User: What surface does this 65-residue minibinder cover on its target, a rhodanese-related sulfurtransferase from Verrucomicrobiota?

Target: MNAALRALARGFMRVCFPQVRQLPAAQLAAWLADHSRPQPLLLDVRQPEEFAVSHLAGARRVDFSSRAKDVLAGVPPEQSIVCYCAAGWRSSLMARRLTRAGHWEVFNLEGSIFDWASEGRPLEHDGQPAHEVHPFNWLGRLLLPRKVRASVASLRH

Starting binder: MVKILRYLKAKVDGKIFYFVKAEKANGDIFFFVADENNPYSAYSSSGYVSDEEVQEAIRLVKELQ

Folding the sequences together gives this model.
Amino acid sequence: MNAALRALARGFMRVCFPQVRQLPAAQLAAWLADHSRPQPLLLDVRQPEEFAVSHLAGARRVDFSSRAKDVLAGVPPEQSIVCYCAAGWRSSLMARRLTRAGHWEVFNLEGSIFDWASEGRPLEHDGQPAHEVHPFNWLGRLLLPRKVRASVASLRH
Amino acid sequence: MVKILRYLKAKVDGKIFYFVKAEKANGDIFFFVADENNPYSAYSSSGYVSDEEVQEAIRLVKELQ
């Protein structure tokens, strides 16, 4: 069930955000491992409590509500940006916002951290390897396998 | 006045799911996934969407099918 629903979510995201460049998790993983390439700026568009559980190594957390000019302040115009959130909706909106503000290379991580974690790809907590992801709300029960779903005090609807 | 912008109805393991993109009365866009009557998650472009707005969107999607 989880993988099928994640695939439907990815397809729905492509339909909803046709102008947003979707980057598959395997391609991001290859990019991060290729030390001969300029590395992307990873923007985590989740809440602080989500980020605290785990995140992609080196990711910078930004508030979903941030204006493009505030996010891009001090970012070189040639810097590649990859946005991610839990399932890809918040980060697709951020990626669109940054693209519309004129930043030349912005991607959304397709399937975001839920797909990344479900595929067993590397996560970090306080500079150490992590394996679990904050479920966000009940969406995590729907989309995340239990083995990567962090326990949290309460879930929102 | 919720407006449905896009939706997908899918059957997975015998259960029906809806993926919905909708617009709030104030123009903000929100997204959610639901089974027939139970929203699992809702996002807004502003970060908040009420239970009433989500239930209205579910009702409207069911009318469209």
């Amino acid at each position: 069930m989880n993988a099928a629903l994640r695939a439907l979510a990815r397809g729905f995201m492509r339909v909803c955000f046709p102008q947003v460049r979707q980057l598959p998790a395997a391609q991001l993983a290859a990019w991060l491992a290729d030390h001969s390439r300029p590395q992307p700026l990873l923007l985590d568009v989740r809440q602080p409590e989500e980020f605290a559980v785990s995140h992609l190594a080196g990711a910078r957390r930004v508030d979903f509500s941030s204006r493009a000019k505030d996010v891009l302040a001090g970012v070189p115009p040639e810097q590649s940006i990859v946005c991610y959130c839990a399932a890809g909706w918040r980060s697709s909106l951020m990626a669109r916002r940054l693209t519309r503000a004129g930043h030349w290379e912005v991607f959304n991580l397709e399937g975001s951290i839920f797909d990344w974690a479900s595929e067993g790809r590397p996560l970090e907590h306080d500079g150490q390897p992590a394996h679990e992801v904050h479920p966000f709300n009940w969406l995590g029960r729907l989309l995340l396998p239990r083995k990567v779903r962090a326990s949290v005090a309460s879930l929102r609807h | 006045m919720v407006k449905i912008l896009r939706y997908l109805k899918a059957k997975v393991d015998g259960k029906i799911f809806y993926f919905v993109k909708a617009e709030k009365a104030n123009g903000d866009i929100f997204f959610f996934v639901a089974d027939e009557n139970n929203p699992y998650s809702a996002y807004s472009s502003s970060g908040y969407v009420s239970d009433e707005e989500v239930q209205e969107a579910i009702r409207l999607v069911k009318e469209l099918q």

Expert: Its four strands cover a largely hydrophobic surface: the target's N-terminal helix and the patches around Trp89 and Trp138. All structures and binding outcomes here are computed, not measured. Each round mutates the template, meaning the best design so far.

User: Does R6F with K21P improve binding over the starting template?

Expert: No, predicted binding declines sharply. Binder Arg6 and Lys21 both lie against target Phe12, but the variant has no reliable pose. Proline probably disrupts the second strand.

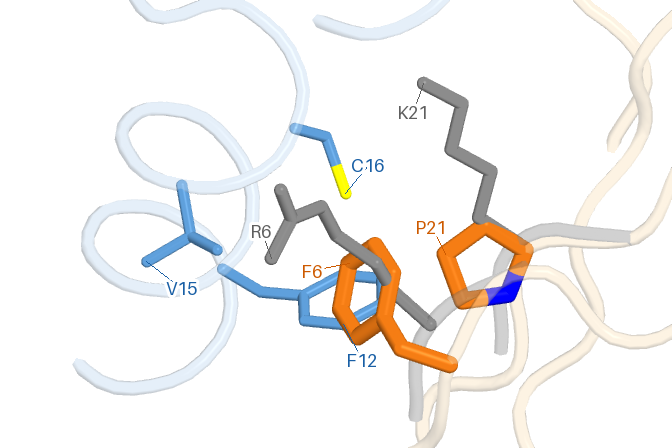
R6F and K21P overlaid on the earlier pose near target Phe12, Val15 and Cys16, with old side chains gray, new ones orange and target residues blue. Only one of the repeated predictions is pictured each time, with dashes for its possible hydrogen bonds; a bond that most other predictions lack is treated as absent in the text.

User: Do D13K, K15I and Y40F reduce affinity?

Expert: Yes, modelled affinity falls. Binder positions 13 and 15 meet target Met1 as before. Tyr40 rests on target Trp138 and Leu142, whereas phenylalanine only grazes Trp138, a possible cause.

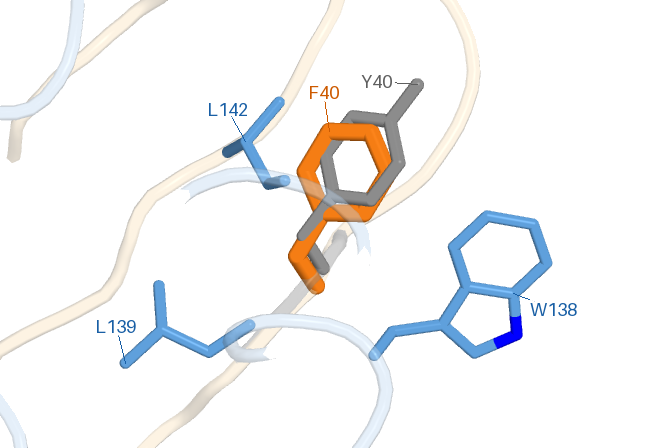
Y40F beside target Trp138, Leu139 and Leu142.

User: Do F17I, F32Y and Y40I hurt binding?

Expert: Yes, badly, in the prediction, and no dependable pose emerges. Binder Phe17 bridges target Met1, Leu5 and Leu142, so removing its ring along with Tyr40's may cost too much packing.

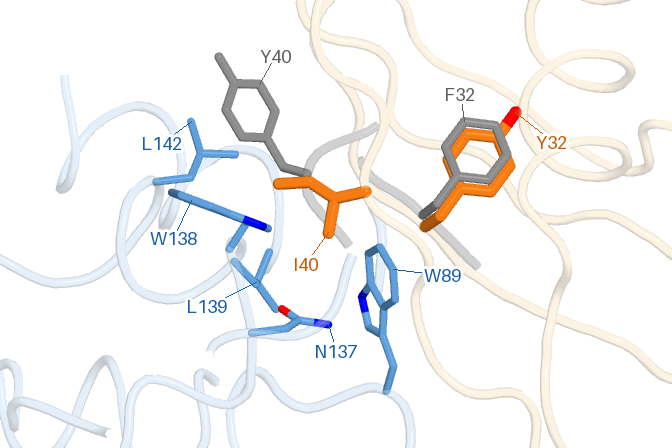
Y40I and F32Y overlaid on the earlier pose near target Trp89, Trp138 and Leu142.

User: What affinity change is expected from Y7F, D13N and K15Y?

Expert: A decrease. Binder position 7 still grazes target Phe12, while Asn13 loosens from target Met1 and Tyr15 settles against it. That exchange doesn't explain the loss.

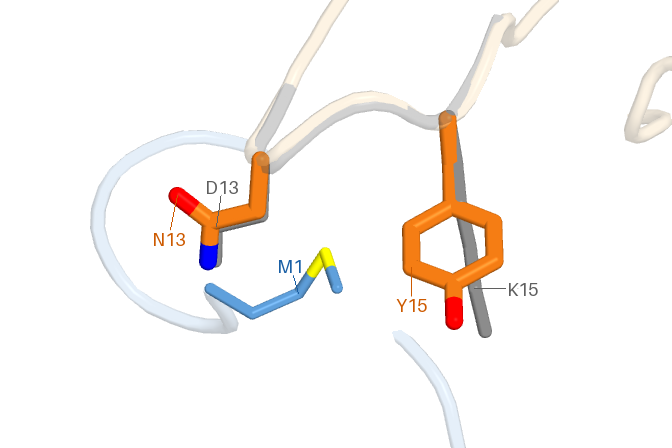
D13N and K15Y beside target Met1.

User: Would A10L, F31I and F32W bind better or worse than the template?

Expert: Far worse, as modelled, and the pose shifts. Binder Leu10 only brushes target Leu8, where alanine sits snugly; Ile31 loses target Cys16, and Trp32 has no lasting contact. The new shapes may fit the helix poorly.

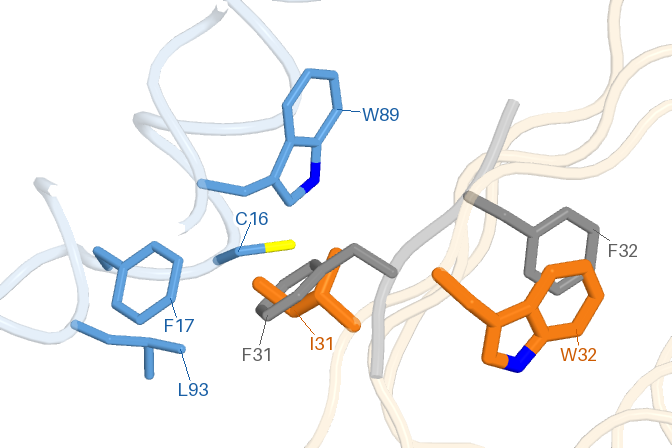
F31I and F32W near target Cys16, Phe17 and Trp89.

User: Do R6K, K21A and F32A improve on the template?

Expert: Yes, predicted binding improves, and all three carry forward. Binder Lys6 adds target Cys16, Ala21 trades Cys16 for target Trp89, and Ala32 gives up a faint contact. Less bulk may let the sheet settle closer.

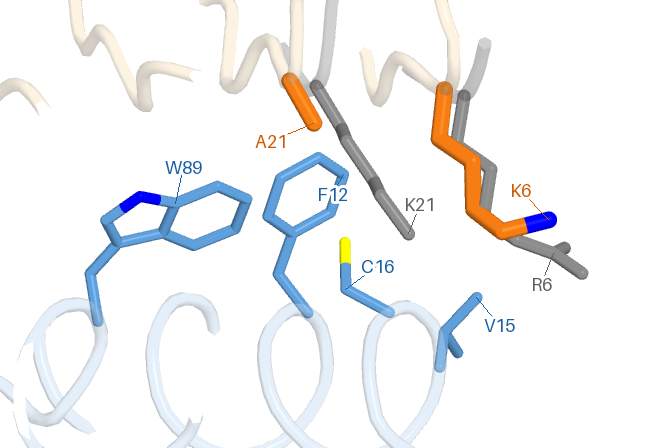
R6K and K21A near target Phe12, Val15, Cys16 and Trp89.

User: Do F19V and F31Y reduce affinity?

Expert: Yes, computed affinity drops steeply, leaving no trustworthy pose. Binder Phe19 spans target Leu5, Leu8, Ala9 and Phe12. Valine probably underfills that space, while Tyr31 brings a hydroxyl into hydrophobic surroundings.

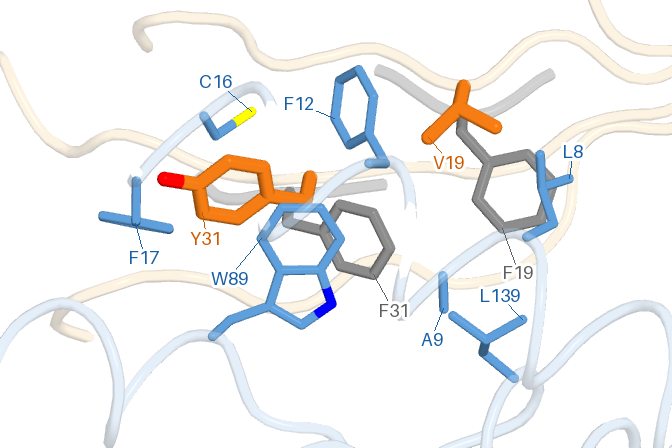
F31Y and F19V near target Leu8, Phe12 and Trp89.

User: Do V12L, Y40L and S41Y hurt binding?

Expert: Yes, predicted binding suffers greatly. Binder Leu12 leaves target Met1 for Ala4 and Leu8, Leu40 loses target His157, and Tyr41 reaches target Phe136, Asn137 and Leu139. The added bulk may disturb the sheet's seating.

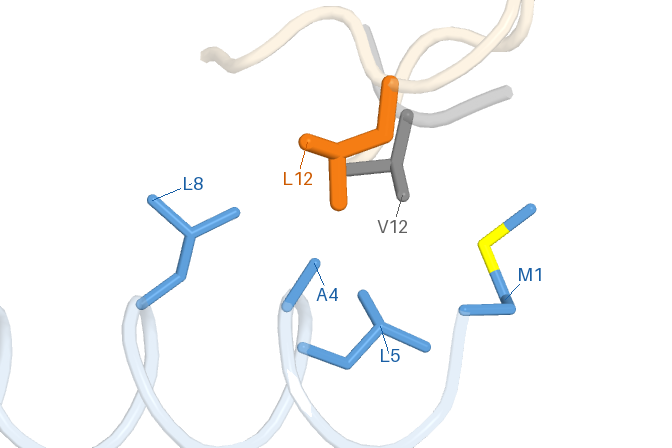
V12L beside target Met1, Ala4, Leu5 and Leu8.

User: What change is expected from F19G, I29V and A42E?

Expert: A large decrease in predicted affinity. Binder Gly19 merely skims target Phe12, and positions 29 and 42 lose backbone hydrogen bonds to target Trp89 and Asn137, respectively. Each loss could contribute.

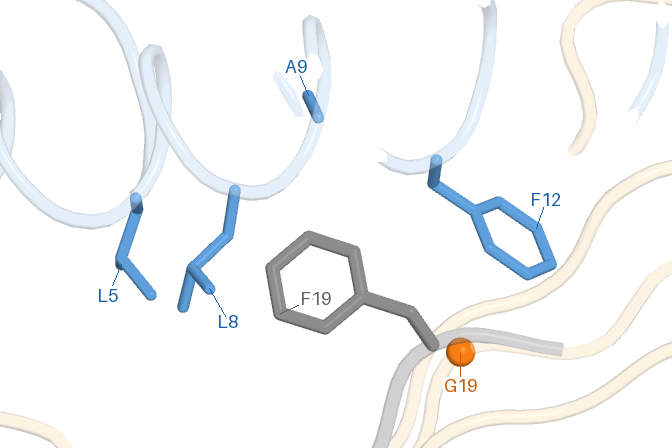
F19G beside target Leu5, Leu8, Ala9 and Phe12.

User: Would K6S bind better or worse?

Expert: Neither; the prediction is about the same, so lysine stays. Serine keeps target Phe12 but drops Val15 and Cys16, suggesting those two contacts are dispensable here.

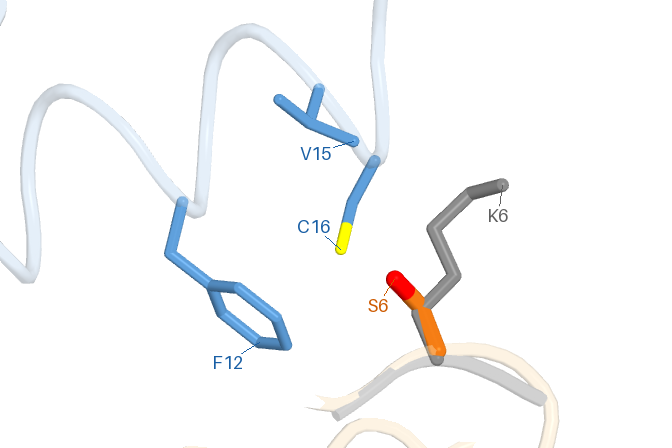
K6S beside target Phe12, Val15 and Cys16.

User: Do K15M, S41W and S45V improve binding?

Expert: No, modelled binding declines. Binder Met15 loses a faint touch on target Met1, although Trp41 covers target Phe136, Trp138 and Leu139, and Val45 meets target Phe64. More hydrophobic contact is apparently not enough.

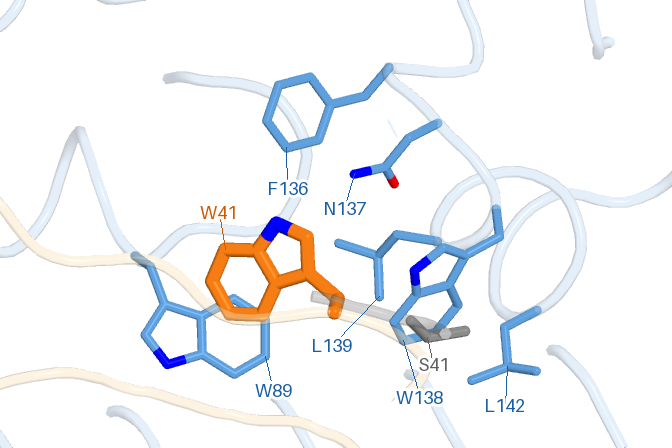
S41W near target Phe136, Trp138 and Leu139.

User: Do K6F and A21W reduce affinity?

Expert: Yes, predicted affinity falls drastically, with no credible pose. Both binder positions already adjoin target Phe12, so two large rings probably crowd it.

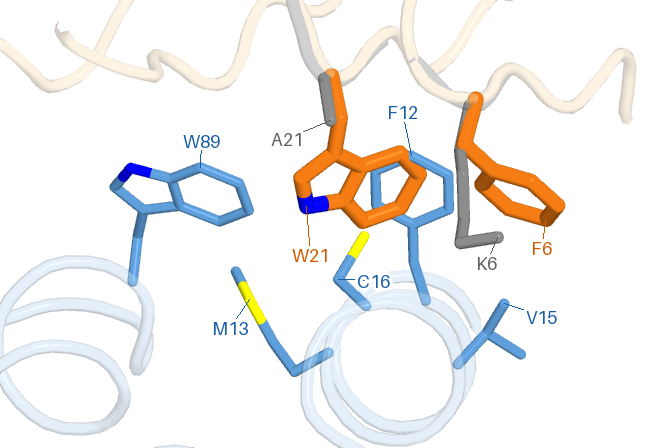
A21W and K6F overlaid on the earlier pose near target Phe12, Cys16 and Trp89.

User: Do K6N and S46T hurt binding?

Expert: No, computed binding is essentially unchanged, and the template stays. Binder Asn6 retains target Phe12 and Cys16, while Thr46, like serine, only brushes target Phe64.

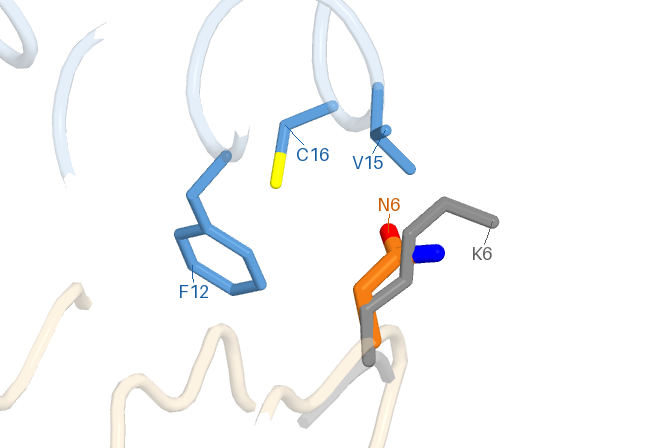
K6N beside target Phe12, Val15 and Cys16.

User: What affinity change is expected from V12F?

Expert: A decrease. Like leucine earlier, phenylalanine here exchanges target Met1 for Ala4 and Leu8. This single mutation suggests that compact valine better fits the start of the helix.

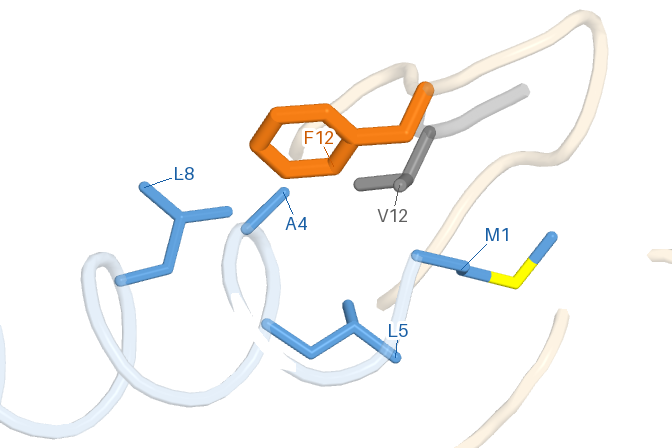
V12F beside target Met1, Ala4, Leu5 and Leu8.

User: Would A32F bind better or worse?

Expert: About the same, as predicted, so alanine stays. Neither residue holds a target contact. This reversal suggests the earlier gain comes from R6K, K21A or both.

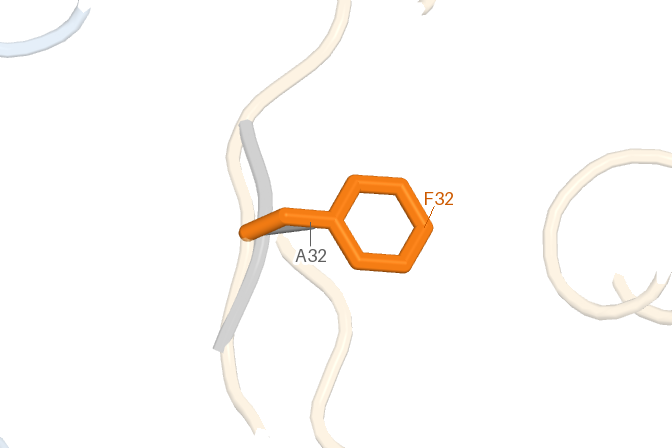
A32F, with no target residue close enough to draw.

User: Do P39K and S45D improve binding?

Expert: Yes, predicted binding improves, and both join the template. The pose shifts: binder Lys39 lies against target Trp138, unlike proline, and Asp45 edges toward target Arg96 and Arg97. Complementary charge or a more regular fourth strand may help, but neither mutation is tried alone.

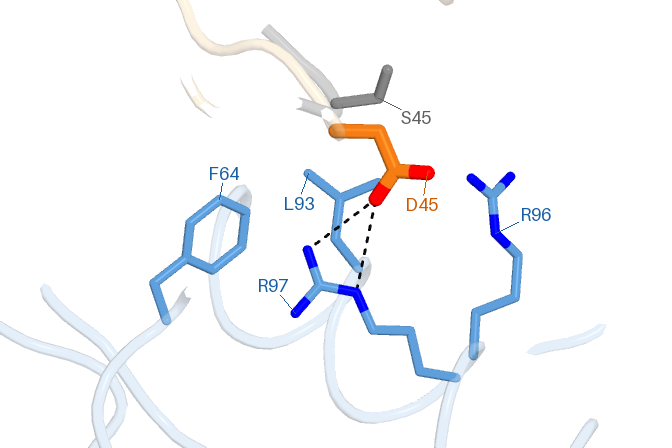
S45D near target Phe64, Leu93, Arg96 and Arg97, with the old binder overlaid on the new pose.

User: Does D28E reduce affinity?

Expert: No, it raises modelled affinity and is kept. Neither aspartate nor glutamate here steadily touches the target, and some contacts elsewhere disappear, so the gain is unexplained.

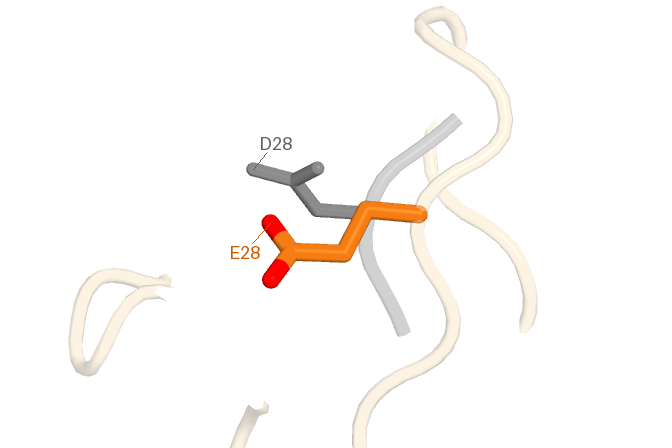
D28E, with no target residue close enough to draw.

User: Does K39R hurt binding?

Expert: No, predicted binding hardly moves, and lysine stays. Both long, positive side chains rest on target Trp138 and appear interchangeable.

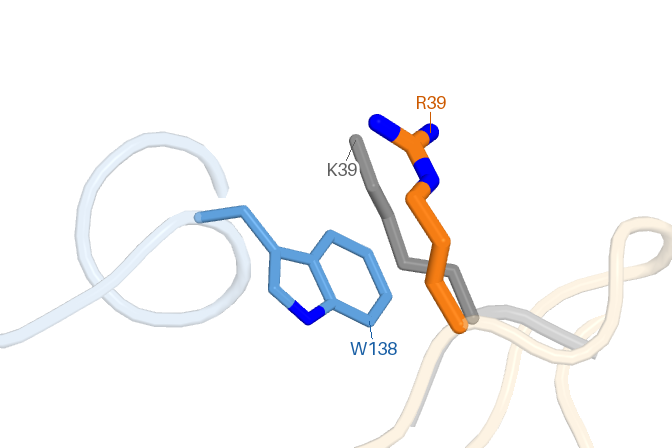
K39R beside target Trp138.

User: What affinity change is expected from F19V, V33S and Y40D?

Expert: A large decrease. Binder Val19 loses target Leu5, Leu8 and Ala9, and Ser33 loses target Leu139. Binder Asp40 hydrogen-bonds to the target backbone at Trp138 and Leu139, apparently too little to replace that packing.

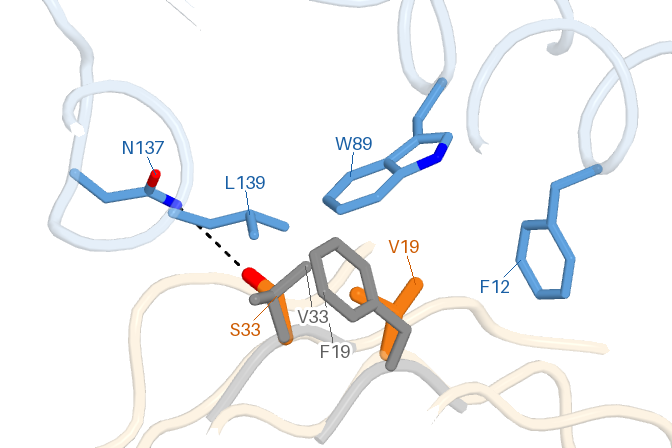
F19V and V33S near target Phe12, Trp89 and Leu139, with the old binder overlaid on the new pose.

User: Which design is best overall?

Expert: The one carrying R6K, K21A, D28E, F32A, P39K and S45D. It is predicted to bind far better than the start, with a confidently modelled interface.

Final binder: MVKILKYLKAKVDGKIFYFVAAEKANGEIFFAVADENNKYSAYSDSGYVSDEEVQEAIRLVKELQ

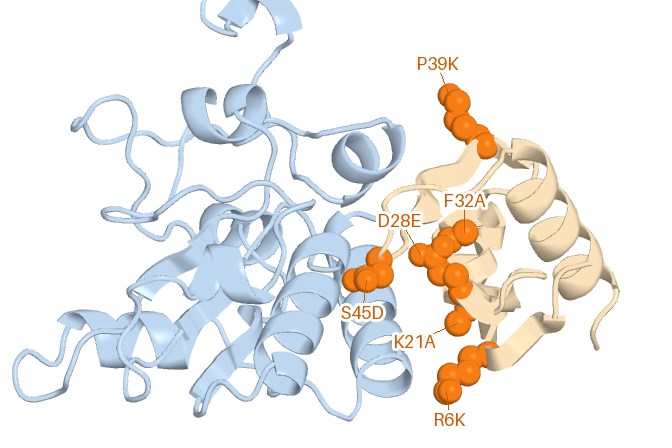
The final complex, with the target pale blue, the binder pale orange and side chains that differ from the start as orange spheres.

User: What does this target want from a binder?

Expert: The predictions favor a hydrophobic sheet face: binder Phe17 and Phe19 along the target's N-terminal helix, and binder Phe31, Val33 and Tyr43 against target Trp89. Beside those, they favor compact residues at binder positions 10, 12 and 21, while position 6 accepts lysine, serine or asparagine.

At the rim, they favor binder lysine or arginine at 39 and tyrosine at 40, next to target Trp138. In the final model, binder Ser41 hydrogen-bonds to target Asn137 and Trp138, and binder Asp45 forms a salt bridge with target Arg97. Binder Glu28 is favored without direct contact.

The predictions disfavor shrinking the binder's central aromatics, especially Phe19, placing proline in its second strand, or adding bulk at positions 10, 12, 21 and 41. Among these warnings, only the one for position 12 rests on a single mutation; the others are inferred from combinations.